The target is a bacterial AlpA family transcriptional regulator.

Target sequence: MADQAPTEERADDAPEKDEEEQRSTIYMLWPEVMRESTLSKTVIQRLMKRGKFPLPVQLSPNRVAWVRSEFEEWDEAKKRERALEVEAA

Starting nanobody, numbered sequentially along the chain: QVQLVESGGGSVQAGGSLRLSCAASGRTSRLFAMAWFRQAPGKERENVAVISLLSGRTYYAESVKGRFTISRDNAKNTVYLQMNSLKPEDTAVYYCAASRDYFYYLRAEDAYDYWGQGTQVTVSS

Backbone model:
């Protein structure tokens, strides 16, 4: 019987990179984090070093992702800071 | 500005349960997170559990995961630590702590601005 397993390389699974609906509802990648926070990569990296922004999960040596709920918690903290400043004014 | 008062400590035999409470008073609207720490005789104080007051996200030290549960009662500004299946190694003074601002490293002591005076938990074999 022919037991042949040739290696067939196929360039598939190249969907739209920025479509969140096709990736994960649990994770956010760099483009989404920068877009939703309106912060540059450099600013986010500085904030992470100071403990002032959530740290990503290392999914692979070259891929990091933020947990969406942790980003949302950071965002809520920022909104609370604004509310307290308005109240003190 | 914020005062924390722990209660619920005491002595119990191994395998037993205790529930600690931490009542926060004062200007609590700014608080970001609350946590329990513990310090056994001759050891450094260590984080036991954390709860975010904004999201409800929790974290547990590996040594207590599955046995302890942190929870919050927003109506009373009170945080609880339910401790089940207690072991002699859990014997320590337990401290409640609260953080004023966002900080990612909530297991670190320096994330916390306010501390209670502690409550003793003793677990006998």
């Amino acid at each position: 019987m022919a037991d042949q397993a040739p290696t067939e390389e196929r360039a598939d699974d190249a969907p739209e990179k920025d479509e969140e609906e096709q990736r994960s509802t649990i994770y956010m990648l760099w483009p989404e984090v920068m877009r939703e926070s309106t912060l540059s990569k450099t600013v986010i990296q500085r904030l992470m070093k100071r403990g002032k922004f959530p740290l990503p999960v290392q999914l692979s040596p070259n891929r990091v992702a933020w947990v969406r709920s942790e980003f949302e918690e950071w965002d809520e903290a920022k909104k609370r800071e604004r509310a307290l400043e308005v109240e003190a004014a | 500005q914020v005062q924390l008062v722990e209660s619920g400590g005491g002595s119990v035999q191994a395998g037993g349960s205790l529930r600690l409470s931490c009542a926060a008073s004062g200007r609590t609207s700014r608080l970001f997170a609350m946590a329990w720490f513990r310090q056994a005789p001759g050891k450094e104080r260590e984080n036991v559990a954390v709860i975010s007051l904004l999201s409800g996200r929790t974290y547990y030290a590996e040594s207590v995961k599955g046995r302890f549960t942190i929870s919050r009662d927003n109506a009373k500004n009170t945080v609880y630590l339910q401790m089940n299946s207690l072991k002699p190694e859990d014997t320590a003074v337990y401290y409640c702590a609260a953080s004023r601002d966002y900080f990612y490293y909530l297991r670190a002591e320096d994330a916390y601005d306010y501390w209670g005076q502690g409550t003793q938990v003793t677990v006998s074999s």

Every structure and change in binding described here is computed by a model, not measured.

## Trial 1: S29Y and Y102R

The binder's S29, in CDR1, makes a backbone hydrogen bond to target R80, while its Y102, in CDR3, rests against target K52, F53, P54, W74 and A77. With S29Y and Y102R together, predicted affinity falls sharply. The model can no longer place the binder reliably. Swapping an aromatic ring for a charge in a largely nonpolar patch is a plausible cause, though the bulkier residue at 29 could also matter. The starting design remains the parent, the best design so far and the base for the next trial.

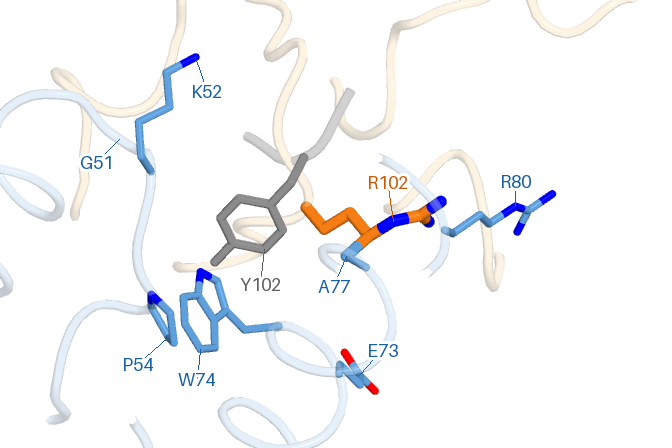
Y102R near target K52, P54, W74 and A77, with the old side chain in gray, the new one in orange and target residues in blue. Only one of the repeated predictions is pictured each time, with dashes for its possible hydrogen bonds; the description keeps to bonds found in a majority of the models.

## Trial 2: Y105I

Y105I replaces a CDR3 tyrosine that lies against target G51 and L55. The design ranks lower. Isoleucine only grazes L55, although binder Y104 gains some packing against target E70. A short, branched side chain probably cannot cover this surface as the ring does.

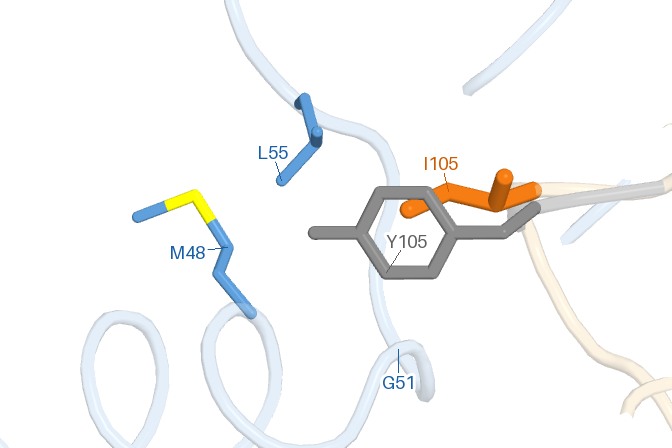
Y105I beside target M48, G51 and L55.

## Trial 3: L54I and F103N

In CDR2, L54 sits against E76, A77 and R80 on a target helix; in CDR3, F103 touches target G51. The combination of L54I and F103N is predicted to be helpful and becomes the parent.

I54 keeps the leucine's partners and adds target E73, while N103 only brushes target G51 and K52. Binder R57 also settles against target E70, and binder Y104 against G51. Isoleucine may fit the helix better, or removing the phenyl ring may let CDR3 sit closer, but this trial cannot separate the two.

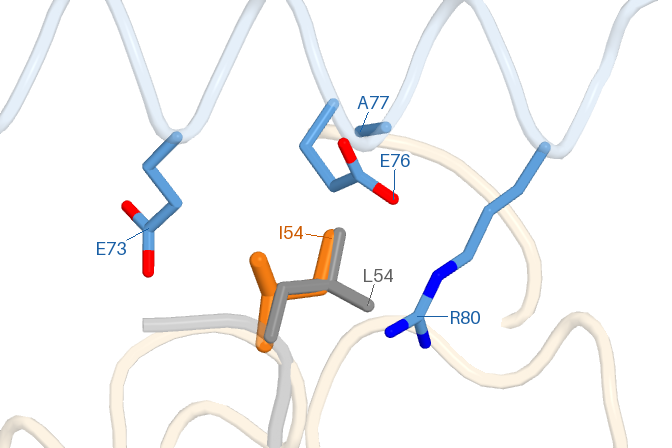
L54I with target E73, E76, A77 and R80.

## Trial 4: Y105N

Y105N puts a small amide in place of the ring that covers target G51 and L55. Predicted affinity falls. Asparagine keeps only a faint contact with G51. Since both a nonpolar and a polar replacement rank lower, the tyrosine's size and flat shape seem to matter.

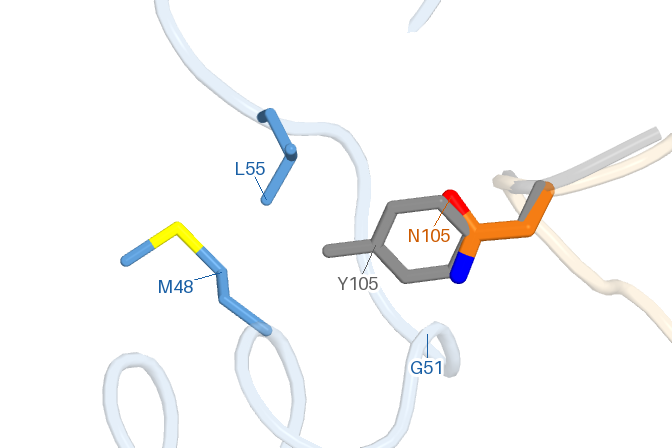
Y105N near target M48, G51 and L55.

## Trial 5: S55N

The CDR2 serine changed by S55N touches target E73 and hydrogen bonds to it. The ranking is about the same, and the parent is kept. Asparagine stays against E73 without the hydrogen bond. Elsewhere, binder R27 gains a salt bridge to target E87 and binder R57 loses its packing on target E70, so gains and losses may cancel.

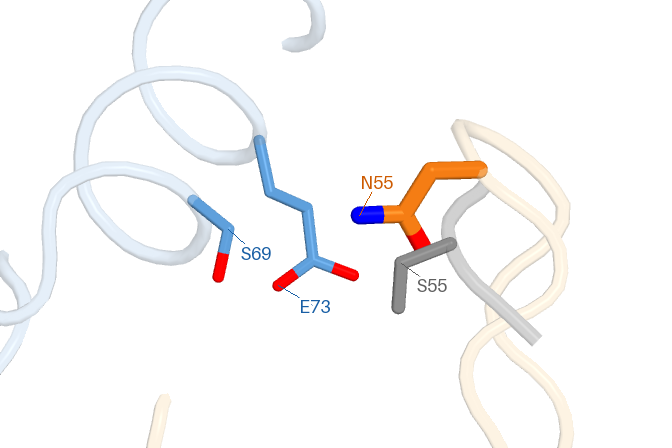
S55N alongside target S69 and E73.

## Trial 6: D101N

D101 in CDR3 lies close to target E81, another negative charge, and D101N makes it neutral. The mutation is predicted to be harmless but brings no gain, so it is not carried forward. Asparagine has only glancing contact with target E81 and L84. The repulsion may have cost little to begin with, perhaps because water screens it.

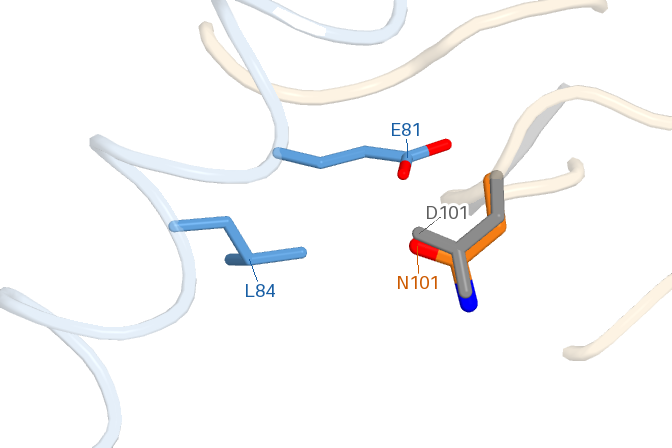
D101N with target E81 and L84.

## Trial 7: S55A

S55A removes the hydroxyl through which the binder's serine bonds to target E73. Predicted affinity holds steady, and the parent stays. Alanine still touches E73. The hydrogen bond looks dispensable, possibly because binder S52 and R57 also offer polar partners to that glutamate.

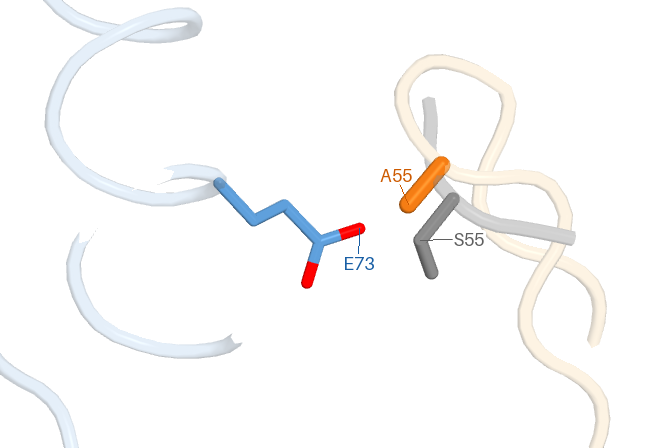
S55A next to target E73.

## Trial 8: S55P

S55P puts proline at the same CDR2 position, where serine contacts target E73. This design ranks far lower. Proline makes no lasting contact with the target. The missing hydrogen bond is an unlikely explanation, since alanine and asparagine do without it. More probably, proline's restricted backbone and lack of an amide hydrogen distort the loop.

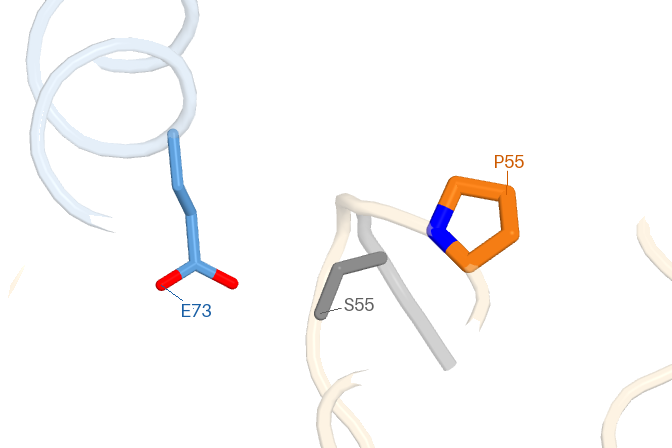
S55P and target E73.

## Trial 9: Y102F

Y102F takes the hydroxyl off the tyrosine nestled among target K52, F53, P54, W74 and A77. It is predicted to be harmful. Phenylalanine keeps those partners except A77, and binder R57 loses its packing on target E70. That second loss also occurs with the harmless S55N, so the likelier explanation is that the hydroxyl helps the ring fill its site.

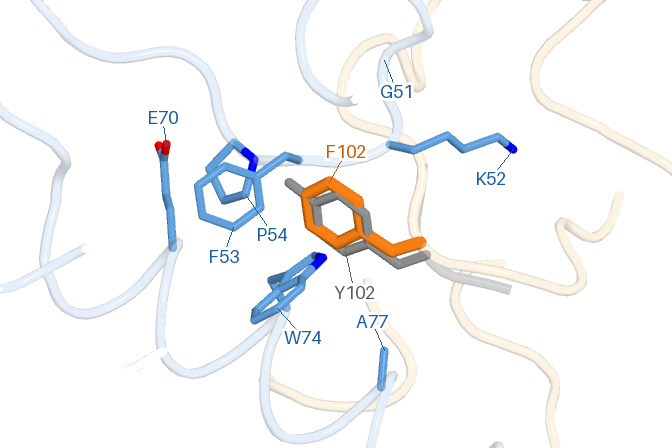
Y102F among target K52, F53, P54, W74 and A77.

## Trial 10: R57L

R57 in CDR2 leans on target E70 and forms a salt bridge with E73. With R57L, predicted affinity falls. Leucine finds no stable partner, presumably because it has neither the reach nor the positive charge to engage this acidic face of the helix.

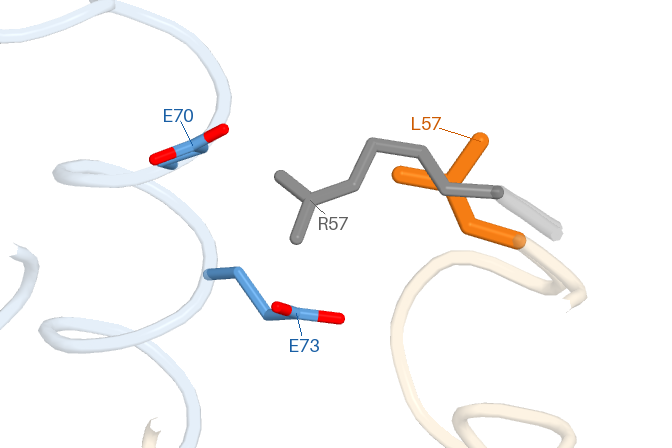
R57L near target E70 and E73.

## Trial 11: Y104S

Y104S shrinks a CDR3 residue that lies against target G51, P54 and L55 and shares a backbone-to-backbone hydrogen bond with G51. Predicted affinity rises, and this design becomes the parent.

Serine keeps that backbone bond and the contacts with G51 and L55, and adds hydrogen bonds to the backbone of target G51 and F53. Next door, binder Y105 gains a hydrogen bond to the backbone of target M48. A hydroxyl on a short side chain can apparently reach peptide groups in the target loop that tyrosine cannot, outweighing the lost contact with P54.

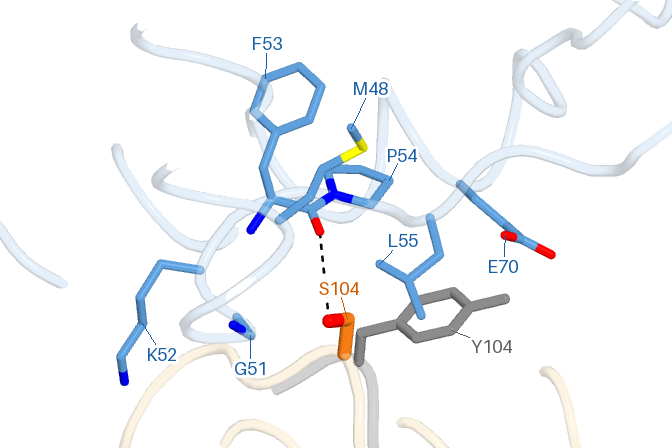
Y104S with target M48, G51, F53, P54 and L55.

## Trial 12: Y105N

Y105N is tried on the new parent, where the tyrosine bonds to the backbone of target M48 as well as covering G51 and L55. The design ranks lower. Asparagine has no persistent target contact. Binder S104 also loses its added hydrogen bonds to target G51 and F53, and binder Y102 slips off target A77. This suggests that Y105 helps hold its neighbors in place.

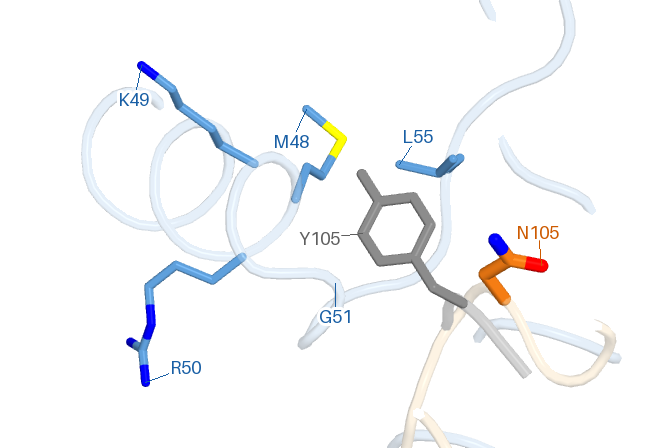
Y105N beside target M48, K49, R50, G51 and L55.

## Trial 13: Y105N and A108L

Here Y105N is paired with A108L, further along CDR3. The tyrosine touches target M48, G51 and L55, whereas the alanine has no regular partner on the target. Together, the mutations are predicted to be harmful. N105 only skims G51 and L55, L108 adds no stable contact, and binder S104 loses both its added hydrogen bonds and its packing on L55. Y105N ranks lower by itself, so it could account for the result.

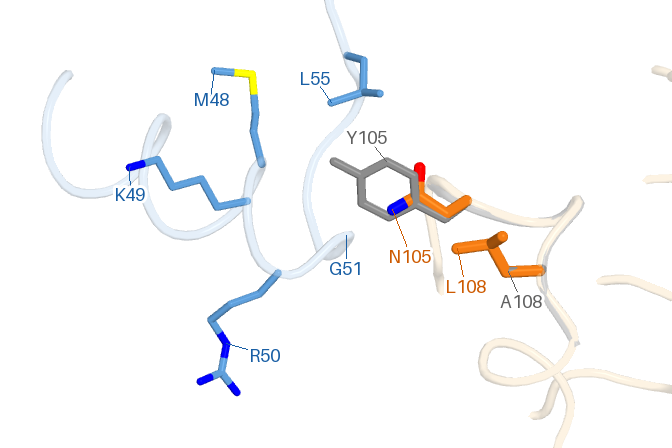
Y105N and A108L, shown with target M48, G51 and L55.

## Trial 14: R100A and L106P

R100A and L106P both alter CDR3, where R100 just reaches target L84 and L106 has no consistent target contact. Predicted affinity falls. Neither new residue engages the target, while binder S104 loses its packing on target L55 and binder Y105 its hydrogen bond to target M48. Proline may reshape the loop, though losing the arginine could contribute too.

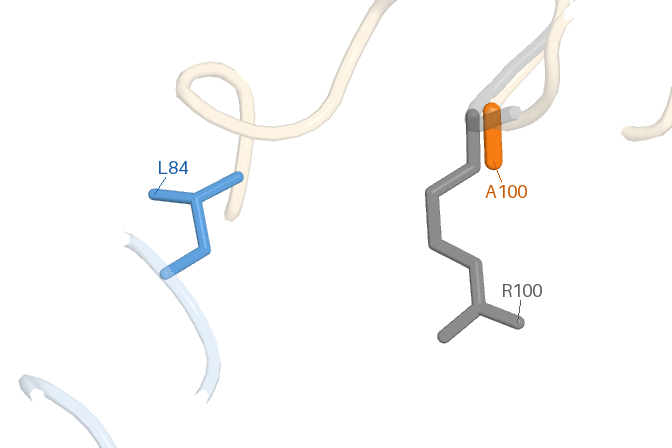
R100A near target L84.

## Trial 15: R57K

R57K keeps the positive charge of an arginine that, in this parent, lies against target E70 and E73 and forms a salt bridge with E73. Predicted affinity falls steeply. Lysine pairs with E70 instead and gives up the packing. Arginine's broad, flat guanidinium group seems to suit the site in a way that charge alone does not. The contacts do not explain why the drop is larger than for leucine, which was tried on an earlier parent.

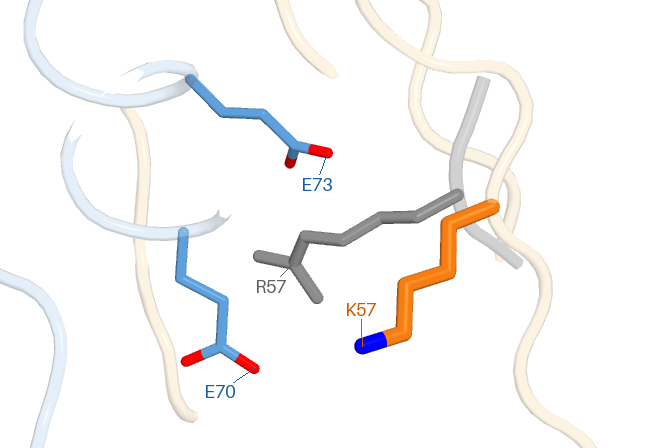
R57K with target E70 and E73.

## Trial 16: L106P and A108L

L106P and A108L change two CDR3 residues that have no sustained contact with the target. The pair ranks lower. Neither replacement gains a contact, and as in trial 14, binder S104 leaves target L55 and binder Y105 loses its bond to target M48. The shared proline is the natural suspect, acting through loop shape, but it is not tested alone.

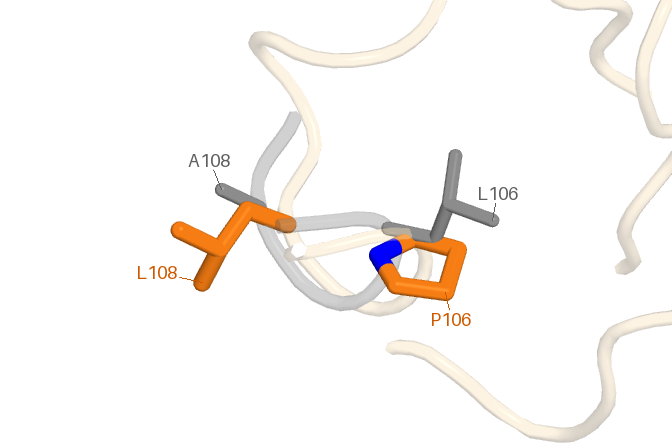
L106P and A108L, with no target residue close enough to be drawn.

## Trial 17: N103R

N103R introduces a long, positive side chain where the CDR3 asparagine lightly touches target G51. The mutation is predicted to be harmful. Arginine ends up near target K52, which is also positive. Binder Y102 loses a backbone hydrogen bond to K52, and binder S104 loses its bond to target F53 and its packing on L55. Repulsion probably nudges CDR3 away from the target loop.

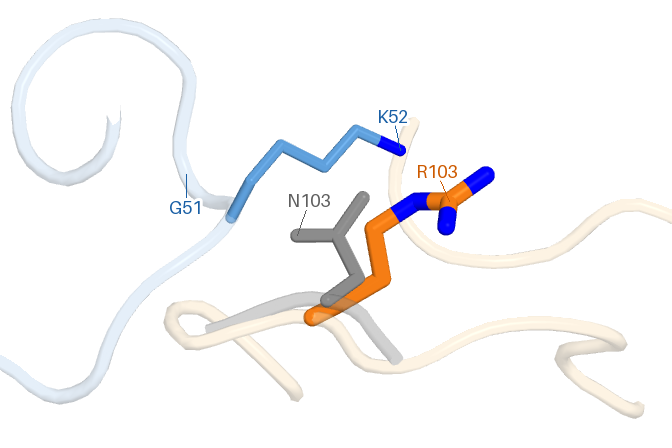
N103R beside target G51 and K52.

## What this target wants from a binder

The best design comes from trial 11 and carries L54I, F103N and Y104S. It ranks far higher than the starting nanobody, and its interface is predicted with moderate confidence.

Final sequence: QVQLVESGGGSVQAGGSLRLSCAASGRTSRLFAMAWFRQAPGKERENVAVISLISGRTYYAESVKGRFTISRDNAKNTVYLQMNSLKPEDTAVYYCAASRDYNSYLRAEDAYDYWGQGTQVTVSS

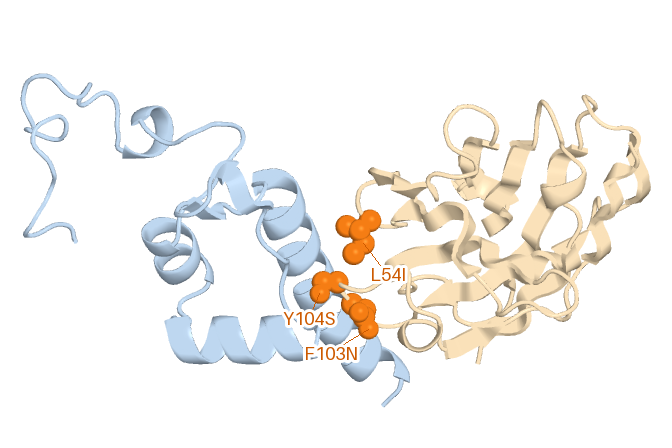
The final complex, with the target in pale blue, the binder in pale orange and side chains that differ from the start as orange spheres.

Along the target helix from E70 to L84, the predictions favor arginine at binder position 57, paired with target E73, and a nonpolar side chain at 54. Isoleucine is the choice there, though its gain cannot be separated from that of F103N. Position 55 accepts serine, alanine or asparagine. Binder R30, F32 and S52 also contact this helix, but their preferences are untested.

Against the target loop from G51 to L55, the predictions favor tyrosines at binder positions 102 and 105, with a small serine at 104 to hydrogen bond to the target backbone. Neutral asparagine is preferred to arginine at 103, while neutralizing binder D101 makes little predicted difference.

The changes to avoid, by these predictions, are proline at binder position 55, lysine or leucine at 57, smaller side chains at 102 or 105, and a positive charge at 103 next to target K52. Proline at 106 also deserves caution, since a residue that stays off the target may still shape the loop that meets it.